Client: The target is the N-terminal domain of a bacterial BRO family protein: MAKKEVITYSQQTFENIKHTDENGTEFWYARELQKALEYTEYGKFLPVIKKAIEACRKTGFDEGNHFAHVSEMVNIGSGAERKMDSYKLSRYACYLIVMNGDPRKEVIALGQTYFAVKTRQNEI

The starting minibinder is: DEEEREFLRRRLRILEELYSALEEEYEDMQNPEYAANYSEEFRVFVKVAMYLARENMDKIRAELAQ

Predicted starting complex, target first:
Amino acid sequence: MAKKEVITYSQQTFENIKHTDENGTEFWYARELQKALEYTEYGKFLPVIKKAIEACRKTGFDEGNHFAHVSEMVNIGSGAERKMDSYKLSRYACYLIVMNGDPRKEVIALGQTYFAVKTRQNEI
Amino acid sequence: DEEEREFLRRRLRILEELYSALEEEYEDMQNPEYAANYSEEFRVFVKVAMYLARENMDKIRAELAQ
């Protein structure tokens, strides 16, 4: 085994925000992934997602099941909630997003390791 | 700044390792003996991941070359 499996305490955040739908399919909400990757504004994170989608389109990867556009109720302060655009992201989508993330963020490197290990584990 | 450059070198090394692992998967998919173990979706996914990793490595390398 050339690469060991590594799940550190700092990487537990990505596991803690993983969701499973009624069919057993794992997914992540974009706004929760945003926070785990320490993007303070969704407007700064959205271009990272869009770049990954663009890469899918350039290479022929069908992004539709991996970057599923949804609406989420988001707390906008003062106790109010608003329906806002978001995504349900597959493990593959999260992997592509962190590959496109800001390399100066330490959590991006942690995300790259987490999703790479999880992807290899699921393909065996 | 030397501290920033060392930080970028560590990030580049992580990406290079990820890219190398993706290359191994890509080569395995070309082997008919193992081809049935890989979905078409995963084959295309690996190509996308390699493309993005290469773009990021190129950006970091260009920055370190200054």

Consultant: All structures and binding effects discussed here come from computation, not measurement.

Client: The first trial is R11M/E25K/V48L. R11 hydrogen-bonds to the backbone of target P103, E25 forms a salt bridge with target R120, and V48 nestles among target A55, C56, T59, F61 and L96. What happens?

Consultant: Predicted binding is greatly reduced, and the binder cannot be placed reliably. Losing both polar links, putting lysine near an arginine and crowding the valine's pocket could each contribute.

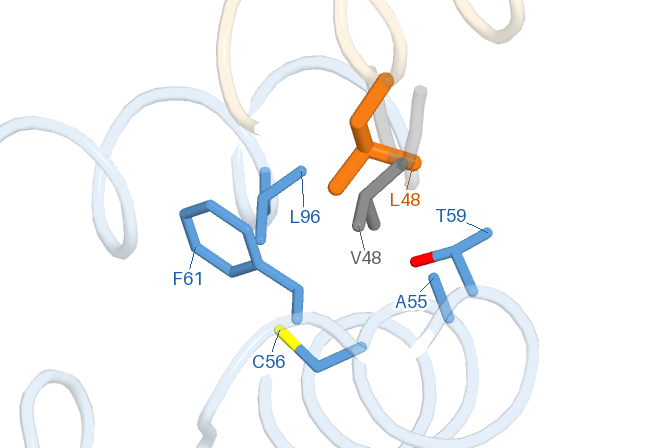
V48L beside target A55, T59, F61 and L96, with the old side chain gray, the new one orange and target residues blue. In every panel, a dashed line is a polar contact in that particular model; only those that persist from model to model count as bonds in the text.

Client: And A21Y/F42H/L52W? A21 grazes target R120, F42 rests against target Y92 and E123, and L52 meets target A55 and L96.

Consultant: This is predicted to bind worse than the start, with no dependable binding geometry. Tryptophan may be too bulky, and histidine may cover the target less well than phenylalanine.

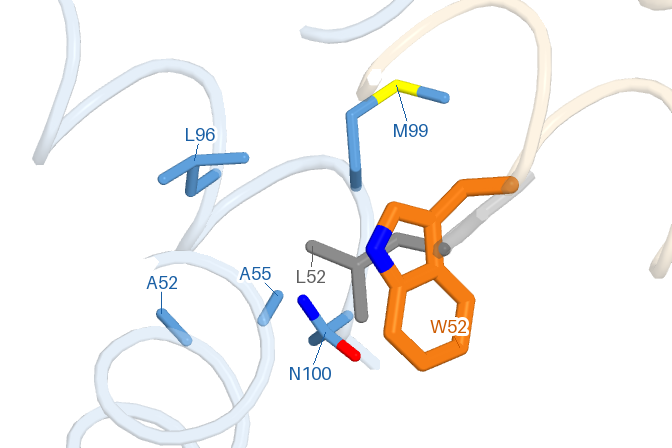
L52W near target A55, L96 and M99.

Client: What about E4N/L18F, both in helix 1? E4 forms a salt bridge with target R104, and L18 contacts target M99 and Q112.

Consultant: The pair is computed to be unfavorable. N4 only brushes target R104, while F18 lies against target Q112 and T113. The lost charge pair is a plausible cause.

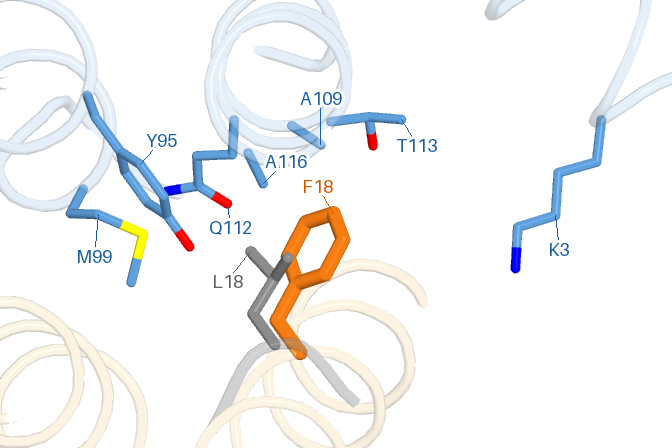
L18F near target M99, Q112 and T113.

Client: Suppose the combination is L8I/L18F, where L8 leans on target R104?

Consultant: Predicted binding is essentially unchanged, so the start remains the best design so far. I8 keeps that contact, and F18 reaches target M99, Q112, T113 and A116. Phenylalanine seems tolerated, which casts suspicion on E4N in the previous trial.

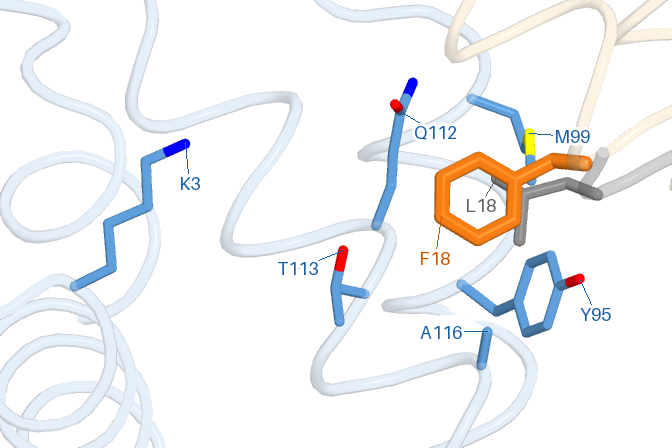
L18F with target M99, Q112, T113 and A116.

Client: How does F7D/R11F/A49F fare? F7 touches target R104, R11 lies along target P103, E106 and A109, and A49 just reaches target L96 and M99.

Consultant: It is predicted to bind far worse, and its placement is uncertain. Phenylalanine cannot make arginine's hydrogen bond and may not fit in alanine's space, while aspartate removes a nonpolar surface.

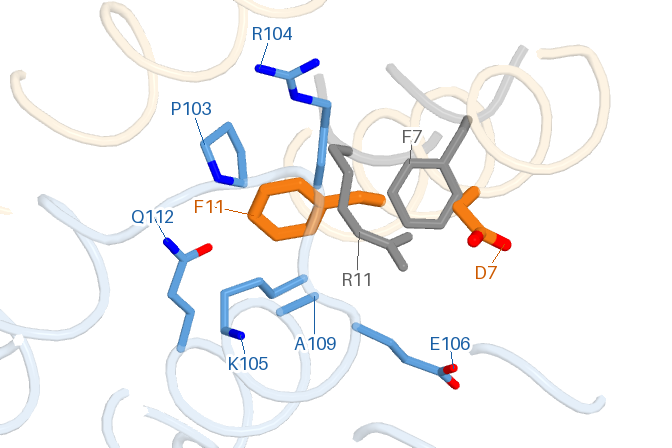
F7D/R11F near target P103, R104 and E106.

Client: Next is L8H/E41L. L8 touches target R104. E41, in helix 2, hydrogen-bonds to target H66 and contacts F61 and Y92.

Consultant: These mutations are computed to be strongly unfavorable. No trustworthy arrangement emerges, but leucine cannot hydrogen-bond to target H66, which may explain part of the loss.

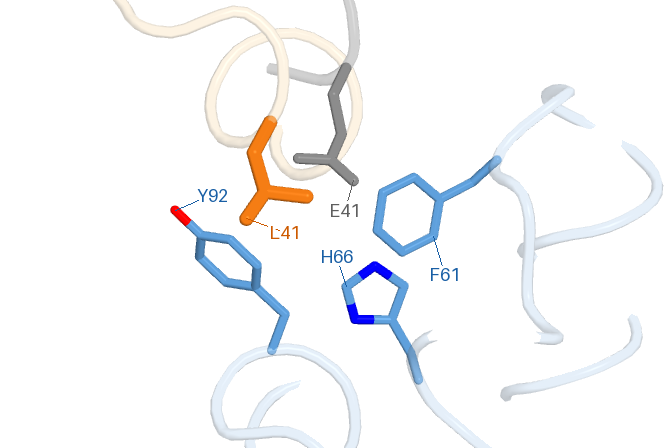
E41L beside target F61, H66 and Y92.

Client: What of R11W/E17W/F45M? R11 bonds to target P103, E17 skims target K3, and F45 sits among target F61, Y92, Y95 and L96.

Consultant: Predicted binding is reduced. W11 touches target P103 and hydrogen-bonds to Q112, while W17 makes little contact. M45 keeps target Y92 but trades the others for F115 and I124. Taking the ring out of that aromatic cluster probably costs something, as may the lost salt bridge from binder E63 to target R104.

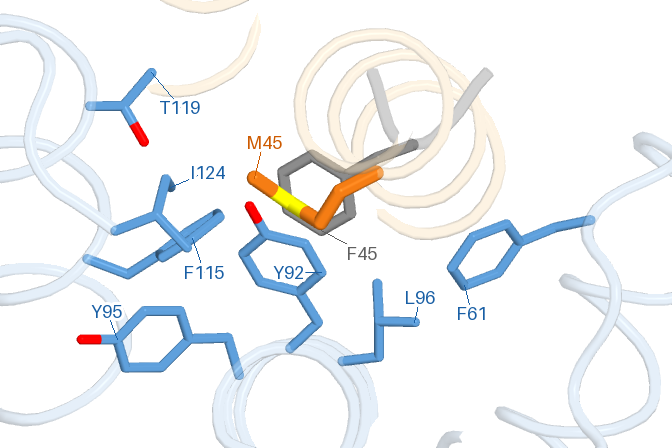
F45M among target F61, Y92, Y95, L96 and F115.

Client: And L15D/L18M? Both leucines face target M99 and Q112, though L15 touches them only lightly.

Consultant: The pair is predicted to diminish binding. D15 finds no stable partner, M18 retains only target M99, and binder E55 loses its salt bridge to target K51. Aspartate may also weaken the helix, since it is a poor helix former.

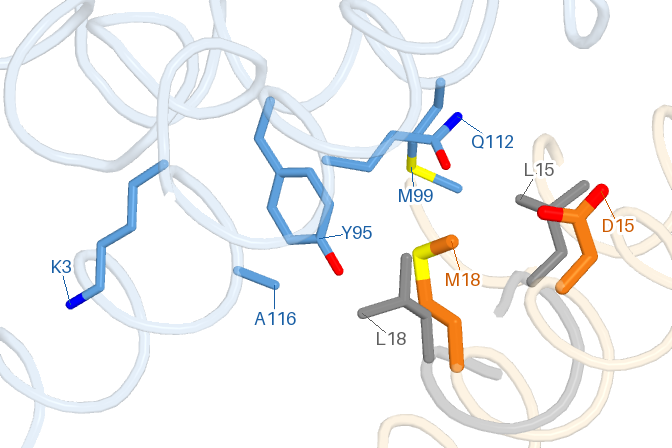
L15D/L18M near target Y95, M99 and Q112.

Client: What does R11Y/I14L do? R11 has its backbone bond to target P103, and I14 is at the fringe of target A109 and Q112.

Consultant: It is predicted to bind worse. Y11 stays against target P103 but hydrogen-bonds to Q112 instead, and L14 remains peripheral. Binder L8, E55 and I60 lose contacts, suggesting a looser fit beyond the mutated sites.

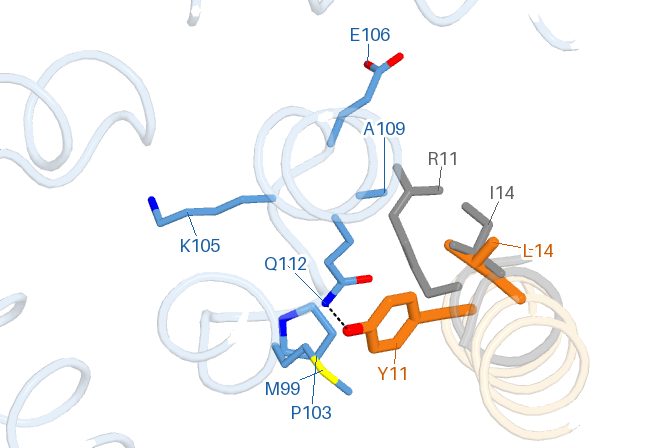
R11Y/I14L near target P103, A109 and Q112.

Client: How about L15F/L18Y, at the two leucines facing target M99 and Q112?

Consultant: That is computed to be unfavorable. F15 still hardly engages, and Y18 meets target Q112 and A116 but leaves M99. Losing that hydrophobic contact, along with binder E55's salt bridge, may outweigh the contacts binder Y51 gains.

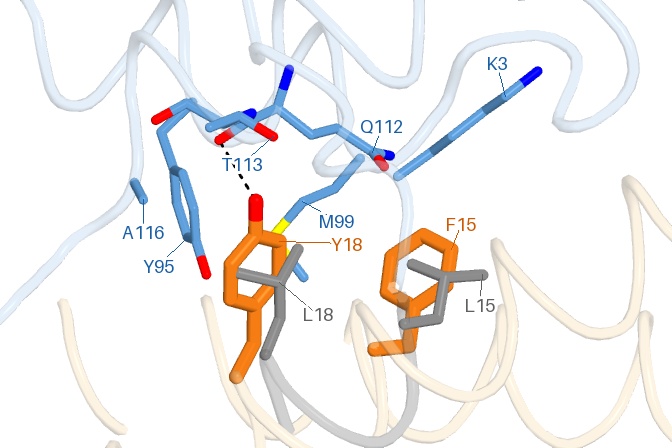
L15F/L18Y near target M99, Q112 and A116.

Client: Then L8Y/L15F/F42N? L8 contacts target R104, L15 grazes target M99 and Q112, and F42 covers target Y92 and E123.

Consultant: Predicted binding is reduced, without a reliable structure to explain why. One possibility is that small, polar asparagine cannot replace the ring against target Y92.

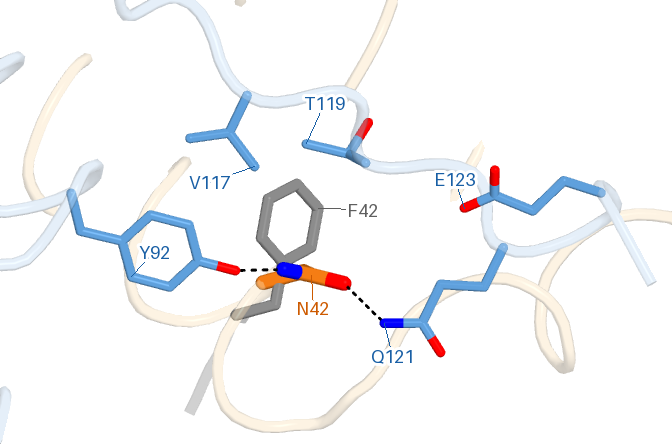
F42N near target Y92 and E123.

Client: What about E41A/F45M/E63D? E41 bonds to target H66, F45 occupies the target's aromatic cluster, and E63 pairs with target R104.

Consultant: The set is predicted to diminish binding, and the new contacts are unclear. Alanine gives up the hydrogen bond, methionine lacks a ring and aspartate has less reach, so any could matter.

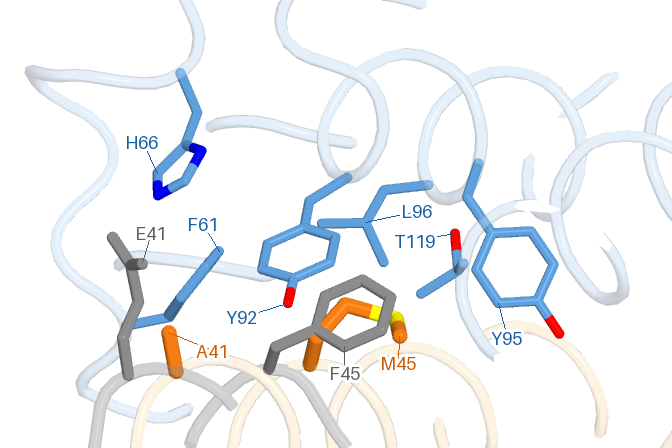
E41A/F45M near target F61, H66, Y92 and Y95.

Client: And L15E/A21W/E41W? L15 lightly touches target M99 and Q112, A21 skims target R120, and E41 bonds to target H66.

Consultant: This is predicted to bind much worse than the start, which is still the best design so far. The binder has no convincing placement. Two bulky tryptophans may crowd the interface, and target H66 loses its acidic partner.

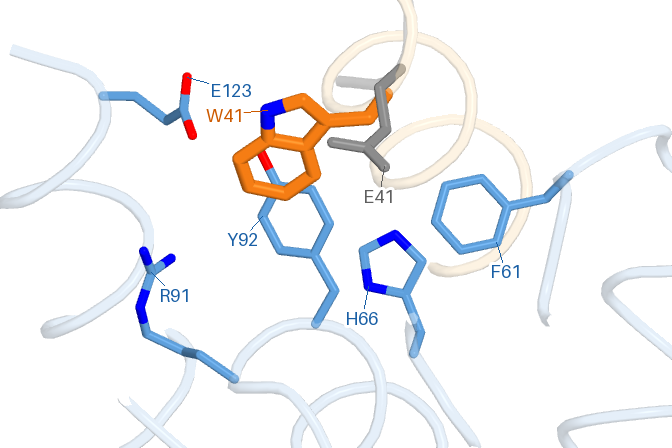
E41W laid onto the earlier design's pose, near target F61, H66 and Y92.

Client: What happens with V48T/N56Y in helix 2? V48 sits among target A55, C56, T59, F61 and L96, and N56 hydrogen-bonds to the backbone of target M99.

Consultant: Predicted binding is improved, and both mutations carry forward. T48 stays in the pocket and adds a hydrogen bond to target T59, while Y56 spreads over target K51, M99 and N100. Threonine probably suits the site by offering a hydroxyl in valine's shape, and tyrosine covers more surface, but their contributions cannot be separated.

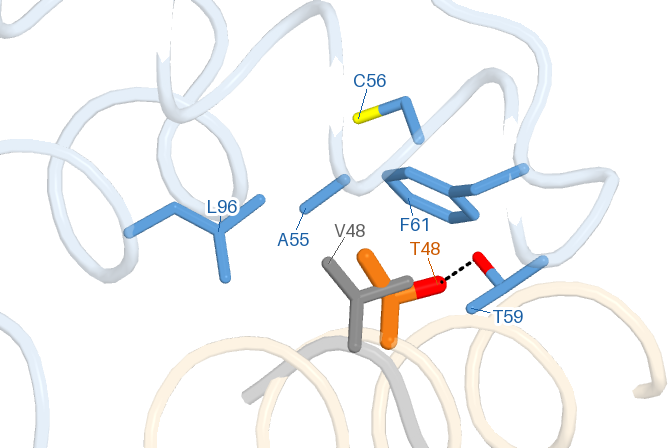
V48T among target A55, C56, T59, F61 and L96.

Client: On that design, what does I14F/E41D/L52I do? I14 now touches target P103. E41 bonds to target H66 and contacts F61 and Y92, while L52 meets target K51, A52, A55, L96 and M99.

Consultant: It is predicted to boost binding greatly, and becomes the best design so far. The binder shifts. F14 lies against target Q112, T113 and A116, D41 keeps the bond to target H66, and I52 contacts target A55, L96 and M99. Binder R11 gains a hydrogen bond to target Q112, binder E17 a salt bridge to target R120, and binder L18 a contact with target F115. Together, the mutations seem to seat helix 1 more snugly.

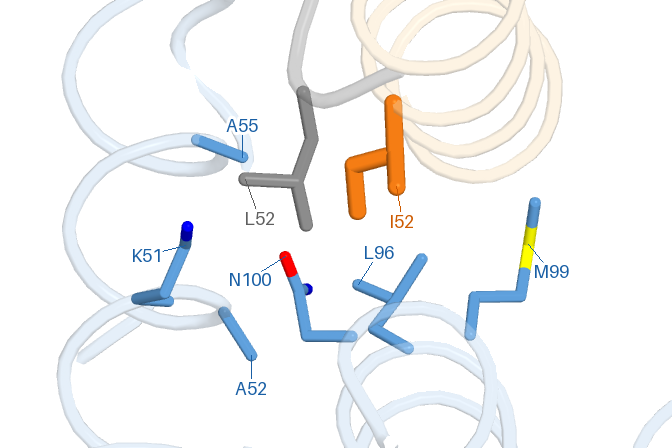
L52I near target A55, L96 and M99.

Client: From there, how does R11H/F42L fare? R11 touches target P103 and bonds to Q112, and F42 rests on target Y92 and I124.

Consultant: Predicted binding is sharply reduced, so neither mutation is kept. H11 retains target P103 without the hydrogen bond, and L42 contacts target Y92 and E123. The salt bridge to target R120 disappears, as do binder F14's contact with target A116 and binder L18's with target F115. The smaller side chains may fail to hold the shifted arrangement.

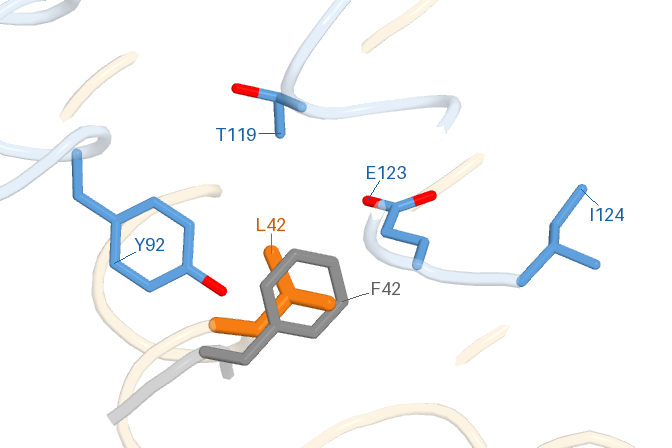
F42L near target Y92, E123 and I124.

Client: Which design is best overall?

Consultant: The one carrying I14F/E41D/V48T/L52I/N56Y, which has a confidently modelled interface and is predicted to bind far better than the start: DEEEREFLRRRLRFLEELYSALEEEYEDMQNPEYAANYSEDFRVFVKTAMYIAREYMDKIRAELAQ

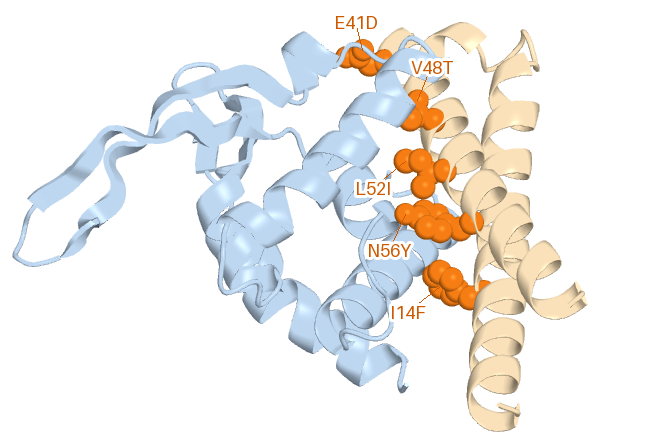
The final complex, with the target pale blue, the binder pale orange and side chains that differ from the start as orange spheres.

Client: So what does this target want from a binder?

Consultant: The predictions favor a hydrophobic core on helix 2. Aromatic F42 and F45 meet target Y92, with F45 also reaching target F61, Y95, L96 and F115. Compact, branched T48 and I52 fit against target A55 and L96. Hydrogen bonds run alongside, from binder D41 to target H66, T48 to target T59 and Y56 to target N100.

On helix 1, they favor a ring at position 14 against target Q112, T113 and A116, a nonpolar residue at 18 near target M99, and arginine at 11 beside target P103 and Q112. Acids at 4 and 17 pair with target R104 and R120.

They disfavor replacing binder R11, F42 or F45, removing the acid at 4 or 41, and enlarging 48 or 52. Every trial with such a mutation has reduced predicted binding, though each combines several mutations, so these cautions remain inferences.